Substitutions in a nanobody against a phage head-tail connector protein

The target is a phage head-tail connector protein from Eubacterium: MNESILETVAKAVGIGESYDHFNDELVMHINTVLMGLRQIGVGPSEPFLITDSTATWTNFLGDDKNYEAVKTYVCLRVRMLFDPPTSSTLADSMKNQIAEWEWRLNLEYECNKQKEGETNSGE

The starting binder is a nanobody, numbered sequentially along its chain: QVQLQESGGGLVQAGGSLRLSCAASGNTRSLQYMGWYRQAPGKEREFVAGIFRDNPNYADSVKGRFTISRDNAKNTVYLQMNSLKPEDTAVYYCAADDPYYREDYWGQGTQVTVSS

Here is the predicted structure of the unmutated complex.
Amino acid sequence: MNESILETVAKAVGIGESYDHFNDELVMHINTVLMGLRQIGVGPSEPFLITDSTATWTNFLGDDKNYEAVKTYVCLRVRMLFDPPTSSTLADSMKNQIAEWEWRLNLEYECNKQKEGETNSGE
Amino acid sequence: QVQLQESGGGLVQAGGSLRLSCAASGNTRSLQYMGWYRQAPGKEREFVAGIFRDNPNYADSVKGRFTISRDNAKNTVYLQMNSLKPEDTAVYYCAADDPYYREDYWGQGTQVTVSS
Repeated sequence: MNESILETVAKAVGIGESYDHFNDELVMHINTVLMGLRQIGVGPSEPFLITDSTATWTNFLGDDKNYEAVKTYVCLRVRMLFDPPTSSTLADSMKNQIAEWEWRLNLEYECNKQKEGETNSGE
Repeated sequence: QVQLQESGGGLVQAGGSLRLSCAASGNTRSLQYMGWYRQAPGKEREFVAGIFRDNPNYADSVKGRFTISRDNAKNTVYLQMNSLKPEDTAVYYCAADDPYYREDYWGQGTQVTVSS
């Protein structure tokens, strides 16, 4: 599926119609989350950053079988950074759900994290 | 505006099963997260299970016993509760997050009582 990363996240944070006004803020938050995922071992071994709506999930993940889990994680993380829910009960539960997804991703990609650390040591 | 209506609660013996439903109506197009929360008398409302973009997550206390699922065509979320224990006794609330309207929606709750 060739979906835009920026458009996916804009919809998830409730600004899909007006994301042009928030592009710099959204891009900053998205790139922060993508850089964290790289440290976990998700995505390409080279740093991956977006600048606009042309970057797709396939560009970041290729044929990764955890495609939907990664999309969910990015959307939840950026939602909490950009404009979290107003209810403390809901916001706290989403924070805990994000932590669980992060733990699962770390376990799944531990091999890639070790391999990337070895590869990047000569940089 | 979104309205949430829970159904399926009741009295059941320990080890039994119940299935809760939460139907969302109104302007549901932007809903991506729906979840179940519960509150026992004298306790804080706690997370039970949630589903975001068809990806479920569960509280540790219900993993392996409860299953959340979603019918996107009907904007309805289900909670299948198996192997029920007396400590599952609570009012179960459905919640939805609507980032477009910047509102959290909650149902009125449905009572689940598990007798020993």

All structures and binding effects here are computational predictions, not experimental measurements.

Q: Do Q32→R in CDR1 and P99→G in CDR3 give this binder better predicted affinity than the starting sequence has?

A: No, far poorer predicted affinity. Binder Q32 rests against target A12, and P99 against target A12, V13, G14 and R79. The mutant cannot be placed reliably on the target. Glycine may loosen the loop, but either substitution could be responsible. The starting design remains the parent sequence, the best so far, on which each mutant is built.

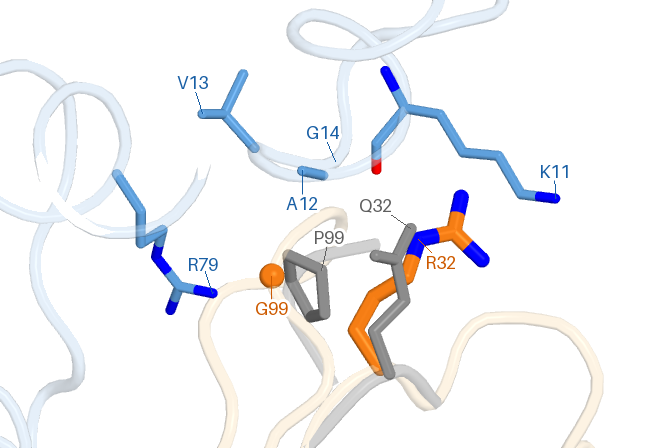
Q32→R and P99→G near target A12, V13, G14 and R79, with old side chains gray, new ones orange and target residues blue. The close-ups each come from a single predicted structure, whose polar contacts are dashed; only those that persist from model to model count as bonds in the text.

Q: Tell me if N55→Q in CDR2 compromises predicted binding.

A: It doesn't; it is predicted to strengthen it. Binder N55 hydrogen-bonds to target T72 and touches T72 and W101. Q55 loses that bond and lies against target E68 and T72, while binder D104 gains a hydrogen bond to target T86. The longer amide may let the binder settle more favorably. Q55 joins the parent sequence.

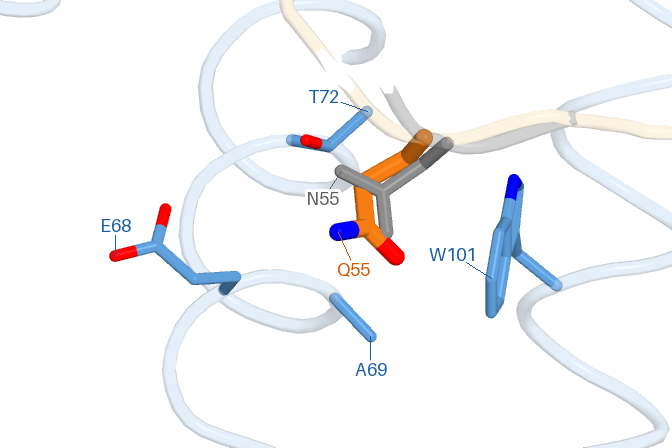
N55→Q near target E68, A69, T72 and W101.

Q: If Q55→R were the only difference from the parent sequence, would modelled binding remain the same?

A: No, it is predicted to decrease sharply. Glutamine's contacts with target E68 and T72 give way to an uncertain binding mode. Although arginine could in principle pair with E68, this site seems to suit shorter, neutral amides. Q55 stays.

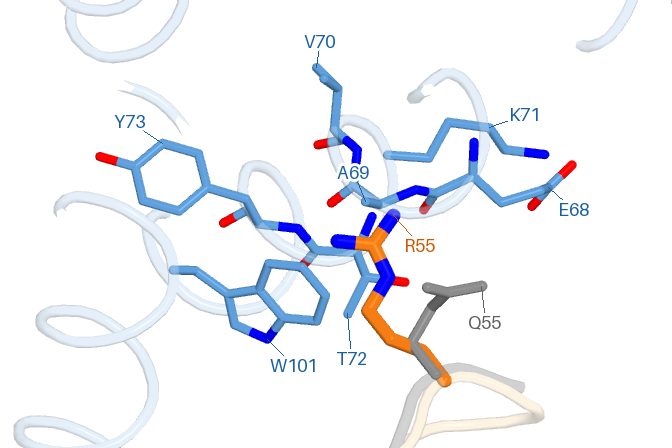
Q55→R near target E68, K71, T72 and W101.

Q: State how the F52→L substitution in CDR2 alters the predicted interaction with the target.

A: The predicted interaction is greatly diminished. Binder F52 lies against T72, C75 and L76 on a target helix, and with leucine no convincing complex forms. Both residues are hydrophobic, so the broad, flat ring probably matters. Leucine is dropped.

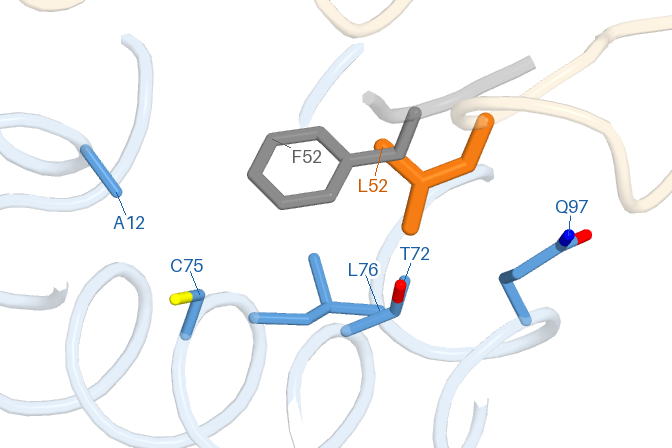
F52→L near target T72, C75 and L76.

Q: Do P56→I and N57→D in CDR2 give better computed affinity than the parent sequence has?

A: No, much poorer computed affinity. Binder P56 only grazes target W101, while N57 touches target Q97 and hydrogen-bonds to its backbone. The mutant has no dependable placement. Losing proline may reshape the loop, or aspartate may be unable to replace the amide's bond; the two effects cannot be separated. Neither substitution is kept.

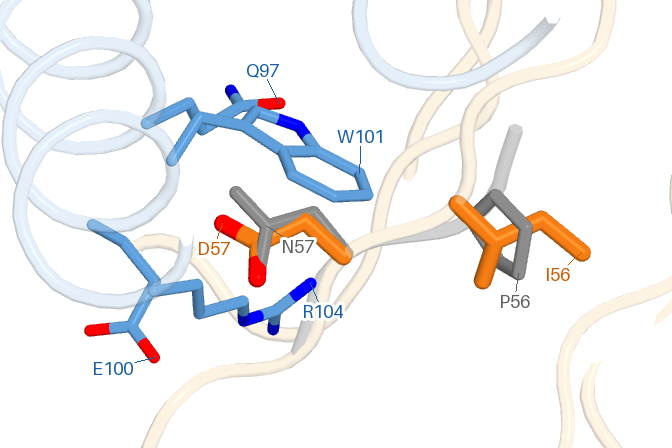
P56→I and N57→D near target Q97, E100, W101 and R104.

Q: Tell me if P99→N compromises modelled binding.

A: Yes, modelled binding is severely compromised. Binder P99 nestles against target V13, G14 and R79, whereas asparagine leaves the complex poorly defined. A polar, more flexible residue probably reproduces neither the ring's fit nor its restraint on the backbone. P99 stays.

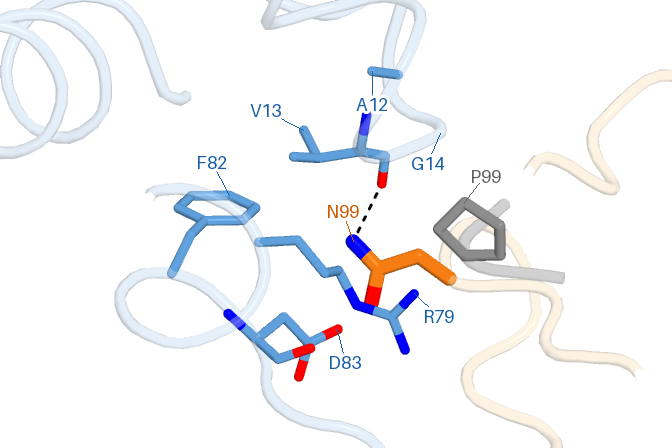
P99→N near target V13, G14 and R79.

Q: If D104→Y in CDR3 were the only difference from the parent sequence, would predicted binding remain the same?

A: No, it is expected to fall steeply. Binder D104 hydrogen-bonds to target T86 and S87 and touches S87 and L90. With tyrosine, no reliable arrangement emerges, perhaps because the ring is too bulky beside this target loop. The parent sequence stands.

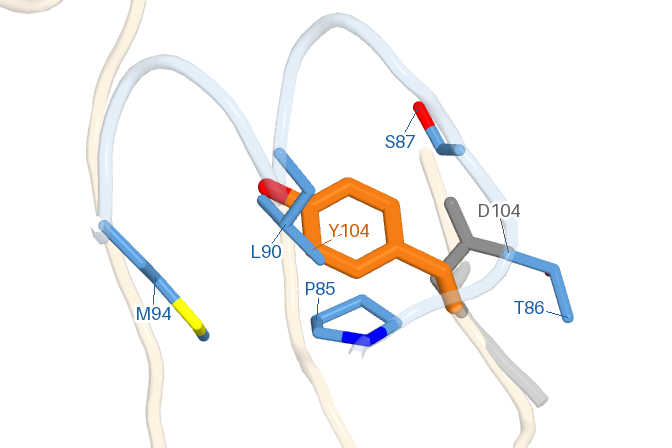
D104→Y near target T86, S87 and L90.

Q: State how the R102→D substitution in CDR3 alters the computed interaction.

A: The computed interaction is diminished. Binder R102 forms a salt bridge with target D83, and aspartate puts a second negative charge there instead. Turning attraction into repulsion is the likely cause. Elsewhere, binder D104 loses its hydrogen bond to target T86, and binder K63 is no longer near the like-charged target R104. R102 stays.

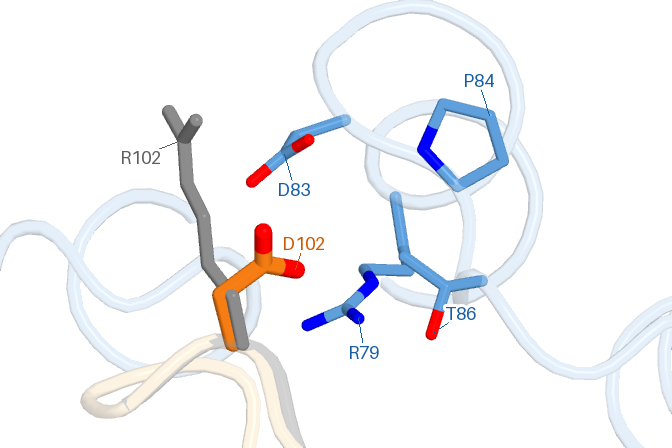
R102→D near target R79, D83 and T86.

Q: Do F52→Y and R53→Q in CDR2 give better predicted affinity than the parent sequence has?

A: Yes, better predicted affinity. Binder Y52 preserves the ring's contacts with target T72, C75 and L76. Binder R53 holds a positive charge near target K71, whereas neutral Q53 rests on target C75. Binder Q55 also loses contact with target E68, and binder K63 ceases to be close to target R104. Reduced repulsion is a plausible explanation, but neither substitution is tested alone. Both enter the parent sequence.

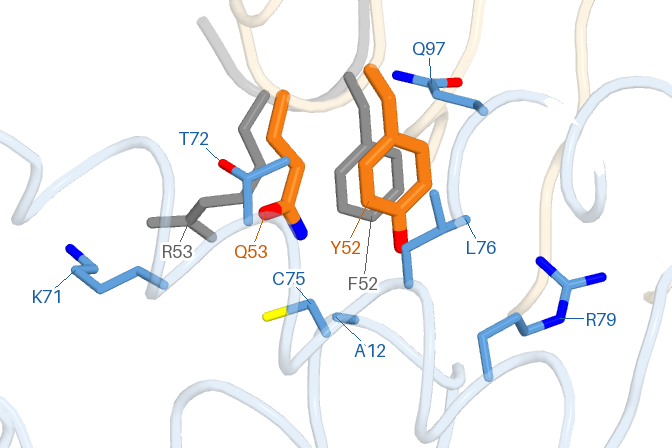
F52→Y and R53→Q near target K71, T72, C75 and L76.

Q: Tell me if Y52→A together with D104→L compromises predicted binding.

A: Yes, predicted binding is badly compromised. Alanine removes the ring covering target T72, C75 and L76, and leucine's side chain cannot make aspartate's hydrogen bonds to target T86 and the S87 backbone. The mutant finds no clear position on the target, and either change could account for that. Both are discarded.

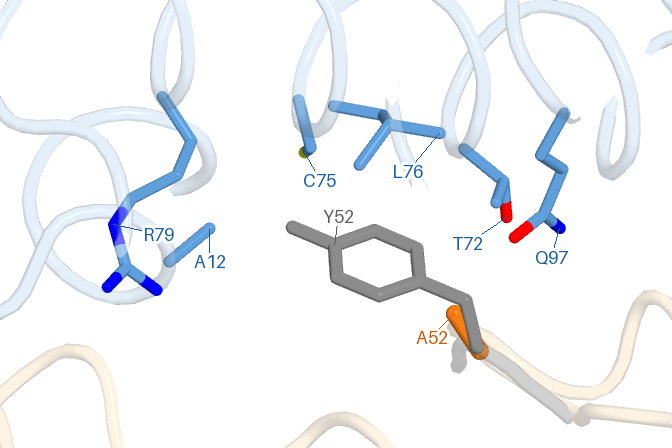
Y52→A near target T72, C75 and L76.

Q: If Y52→F and the CDR3 substitution D97→L were the only differences from the parent sequence, would modelled binding remain the same?

A: No, modelled binding would decrease greatly. Binder D97 forms a salt bridge with target R79 and touches target P85 and M94; the mutant's contacts are too uncertain to assign. Phenylalanine at 52 meets the same target residues as tyrosine in earlier designs, so the lost salt bridge is the likelier cause, though it is not isolated. Neither change is kept.

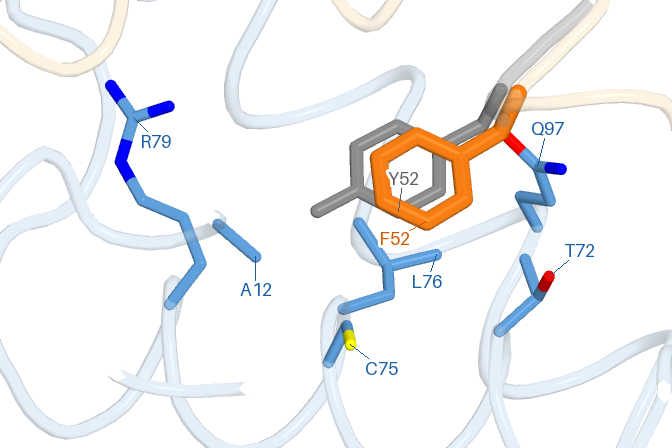
Y52→F near target T72, C75 and L76.

Q: State how the P99→Y substitution alters the predicted interaction.

A: The predicted interaction is strongly diminished. Proline's fit against target V13, G14 and R79 is lost, with no trustworthy arrangement in its place. A large aromatic side chain probably cannot mimic a compact ring built into the backbone. P99 stays.

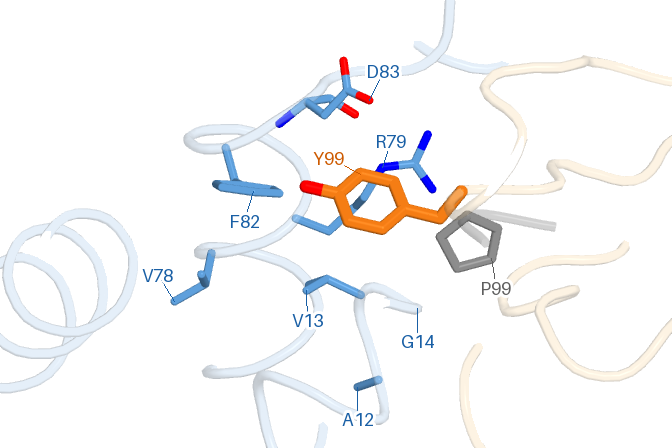
P99→Y near target V13, G14, R79 and F82.

Q: Does D104→S give better computed affinity than the parent sequence has?

A: Yes, better computed affinity. Binder D104 hydrogen-bonds to target T86 and the S87 backbone and touches S87 and L90; serine keeps only its contact with S87. These contacts do not explain the gain. A small, uncharged residue may be easier to accommodate here, consistent with tyrosine's poor showing. S104 joins the parent sequence.

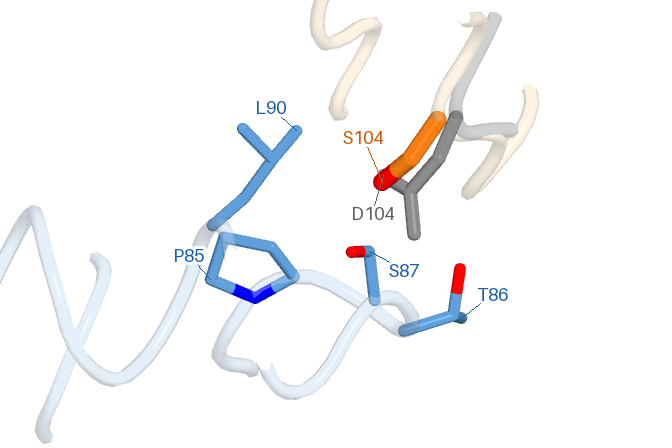
D104→S near target P85, T86, S87 and L90.

Q: Tell me if P99→L compromises modelled binding.

A: Yes, modelled binding is heavily compromised. Binder P99 contacts target A12, V13, G14 and R79, while the leucine mutant has no well-defined binding mode. Nonpolar character alone seems insufficient without proline's shape. The parent sequence is unchanged.

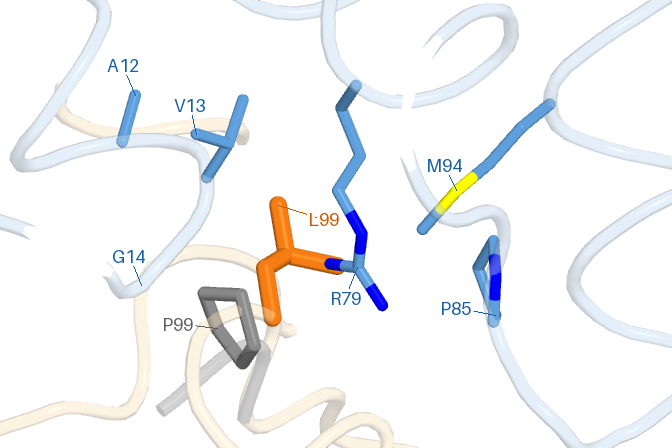
P99→L near target A12, V13, G14 and R79.

Q: If G50→M in CDR2 were the only difference from the parent sequence, would predicted binding remain the same?

A: No, it is predicted to drop sharply. Binder G50 makes no consistent target contact, so lost contacts cannot explain why the mutant lacks a reliable placement. Methionine may crowd neighboring interface residues or disturb the start of the loop. G50 stays.

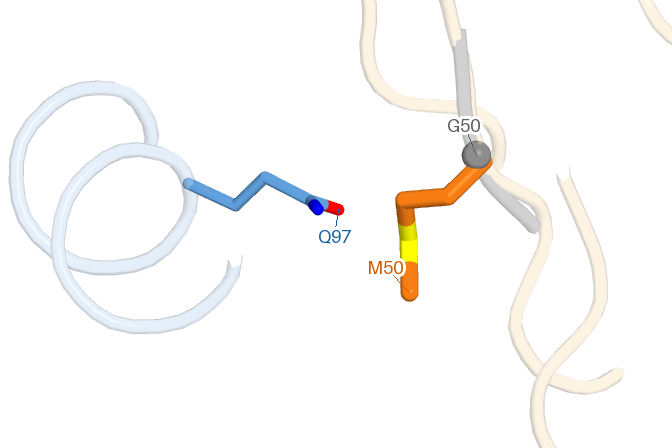
G50→M near target Q97.

Q: State how the N57→Y substitution alters the computed interaction.

A: It leaves the computed interaction essentially unaltered in strength. Tyrosine keeps asparagine's contacts with target Q97 and W101 but loses its hydrogen bonds to the Q97 backbone and target R104. Target Q97 also loses a hydrogen bond with binder Y33 and a contact with binder F47. The ring's larger surface may compensate. The parent sequence keeps N57.

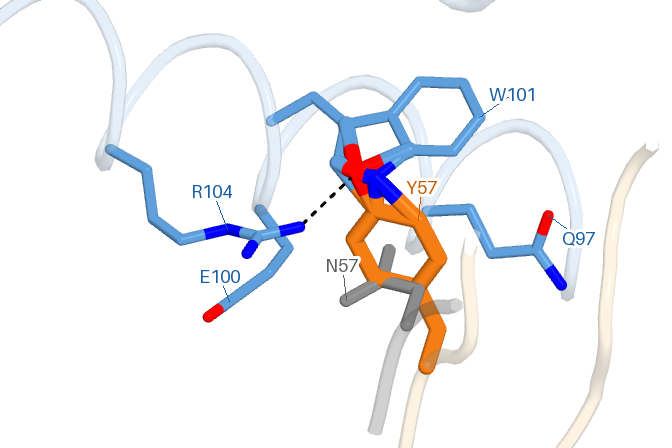
N57→Y near target Q97, W101 and R104.

Q: Does P99→V give better predicted affinity than the parent sequence has?

A: No, far poorer predicted affinity. Proline's contacts with target A12, V13, G14 and R79 give way to an unresolved complex. Valine is nonpolar and similar in size, which suggests that the ring and its backbone constraint are what count. P99 stays.

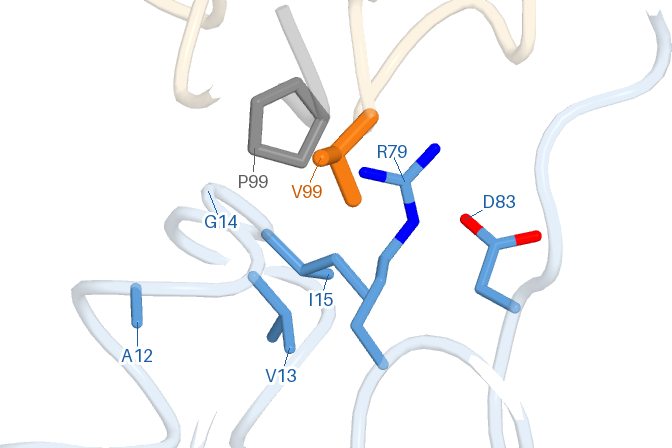
P99→V near target A12, V13, G14 and R79.

Q: Tell me if Q53→V compromises predicted binding.

A: Yes, predicted binding is compromised. Binder Q53 reaches target C75, whereas valine makes no lasting target contact, probably because its branched side chain is too short. Q53 stays.

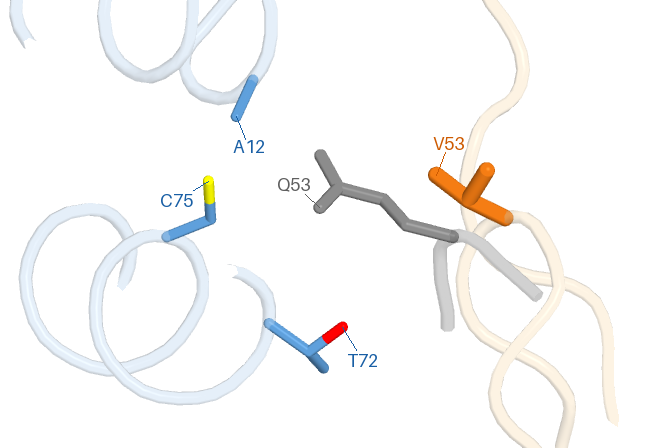
Q53→V near target A12, T72 and C75.

The best design carries F52→Y, R53→Q, N55→Q and D104→S. It is predicted to bind far better than the start, with moderate confidence in the modelled interface. Its sequence is: QVQLQESGGGLVQAGGSLRLSCAASGNTRSLQYMGWYRQAPGKEREFVAGIYQDQPNYADSVKGRFTISRDNAKNTVYLQMNSLKPEDTAVYYCAADDPYYRESYWGQGTQVTVSS

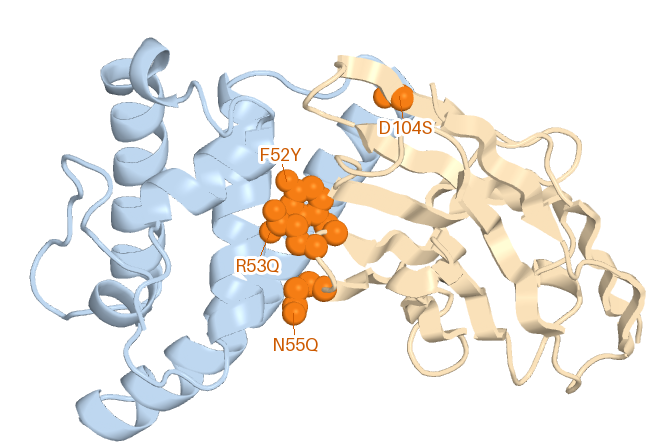
The final complex, with the target pale blue, the binder pale orange and the side chains that differ from the start as orange spheres.

In the binder's CDR3, the predictions favor proline at 99 against target A12, V13, G14 and R79, arginine at 102 opposite target D83, and a small, neutral serine at 104 beside target S87. Binder D97, paired with target R79, also appears worth keeping. In CDR2, they favor an aromatic ring at 52 over target T72, C75 and L76, neutral glutamines at 53 and 55, and glycine at 50, while 57 accepts asparagine or tyrosine. Binder Y33, Y37, F47 and W106 line the target helix from T89 to Q97, and binder K63 pairs with target E100, though none of these is varied.

The predictions argue against replacing binder P99, removing the ring at 52, adding bulk at 50 or 104, shortening 53 to valine, putting arginine at 55, or facing target D83 with another negative charge.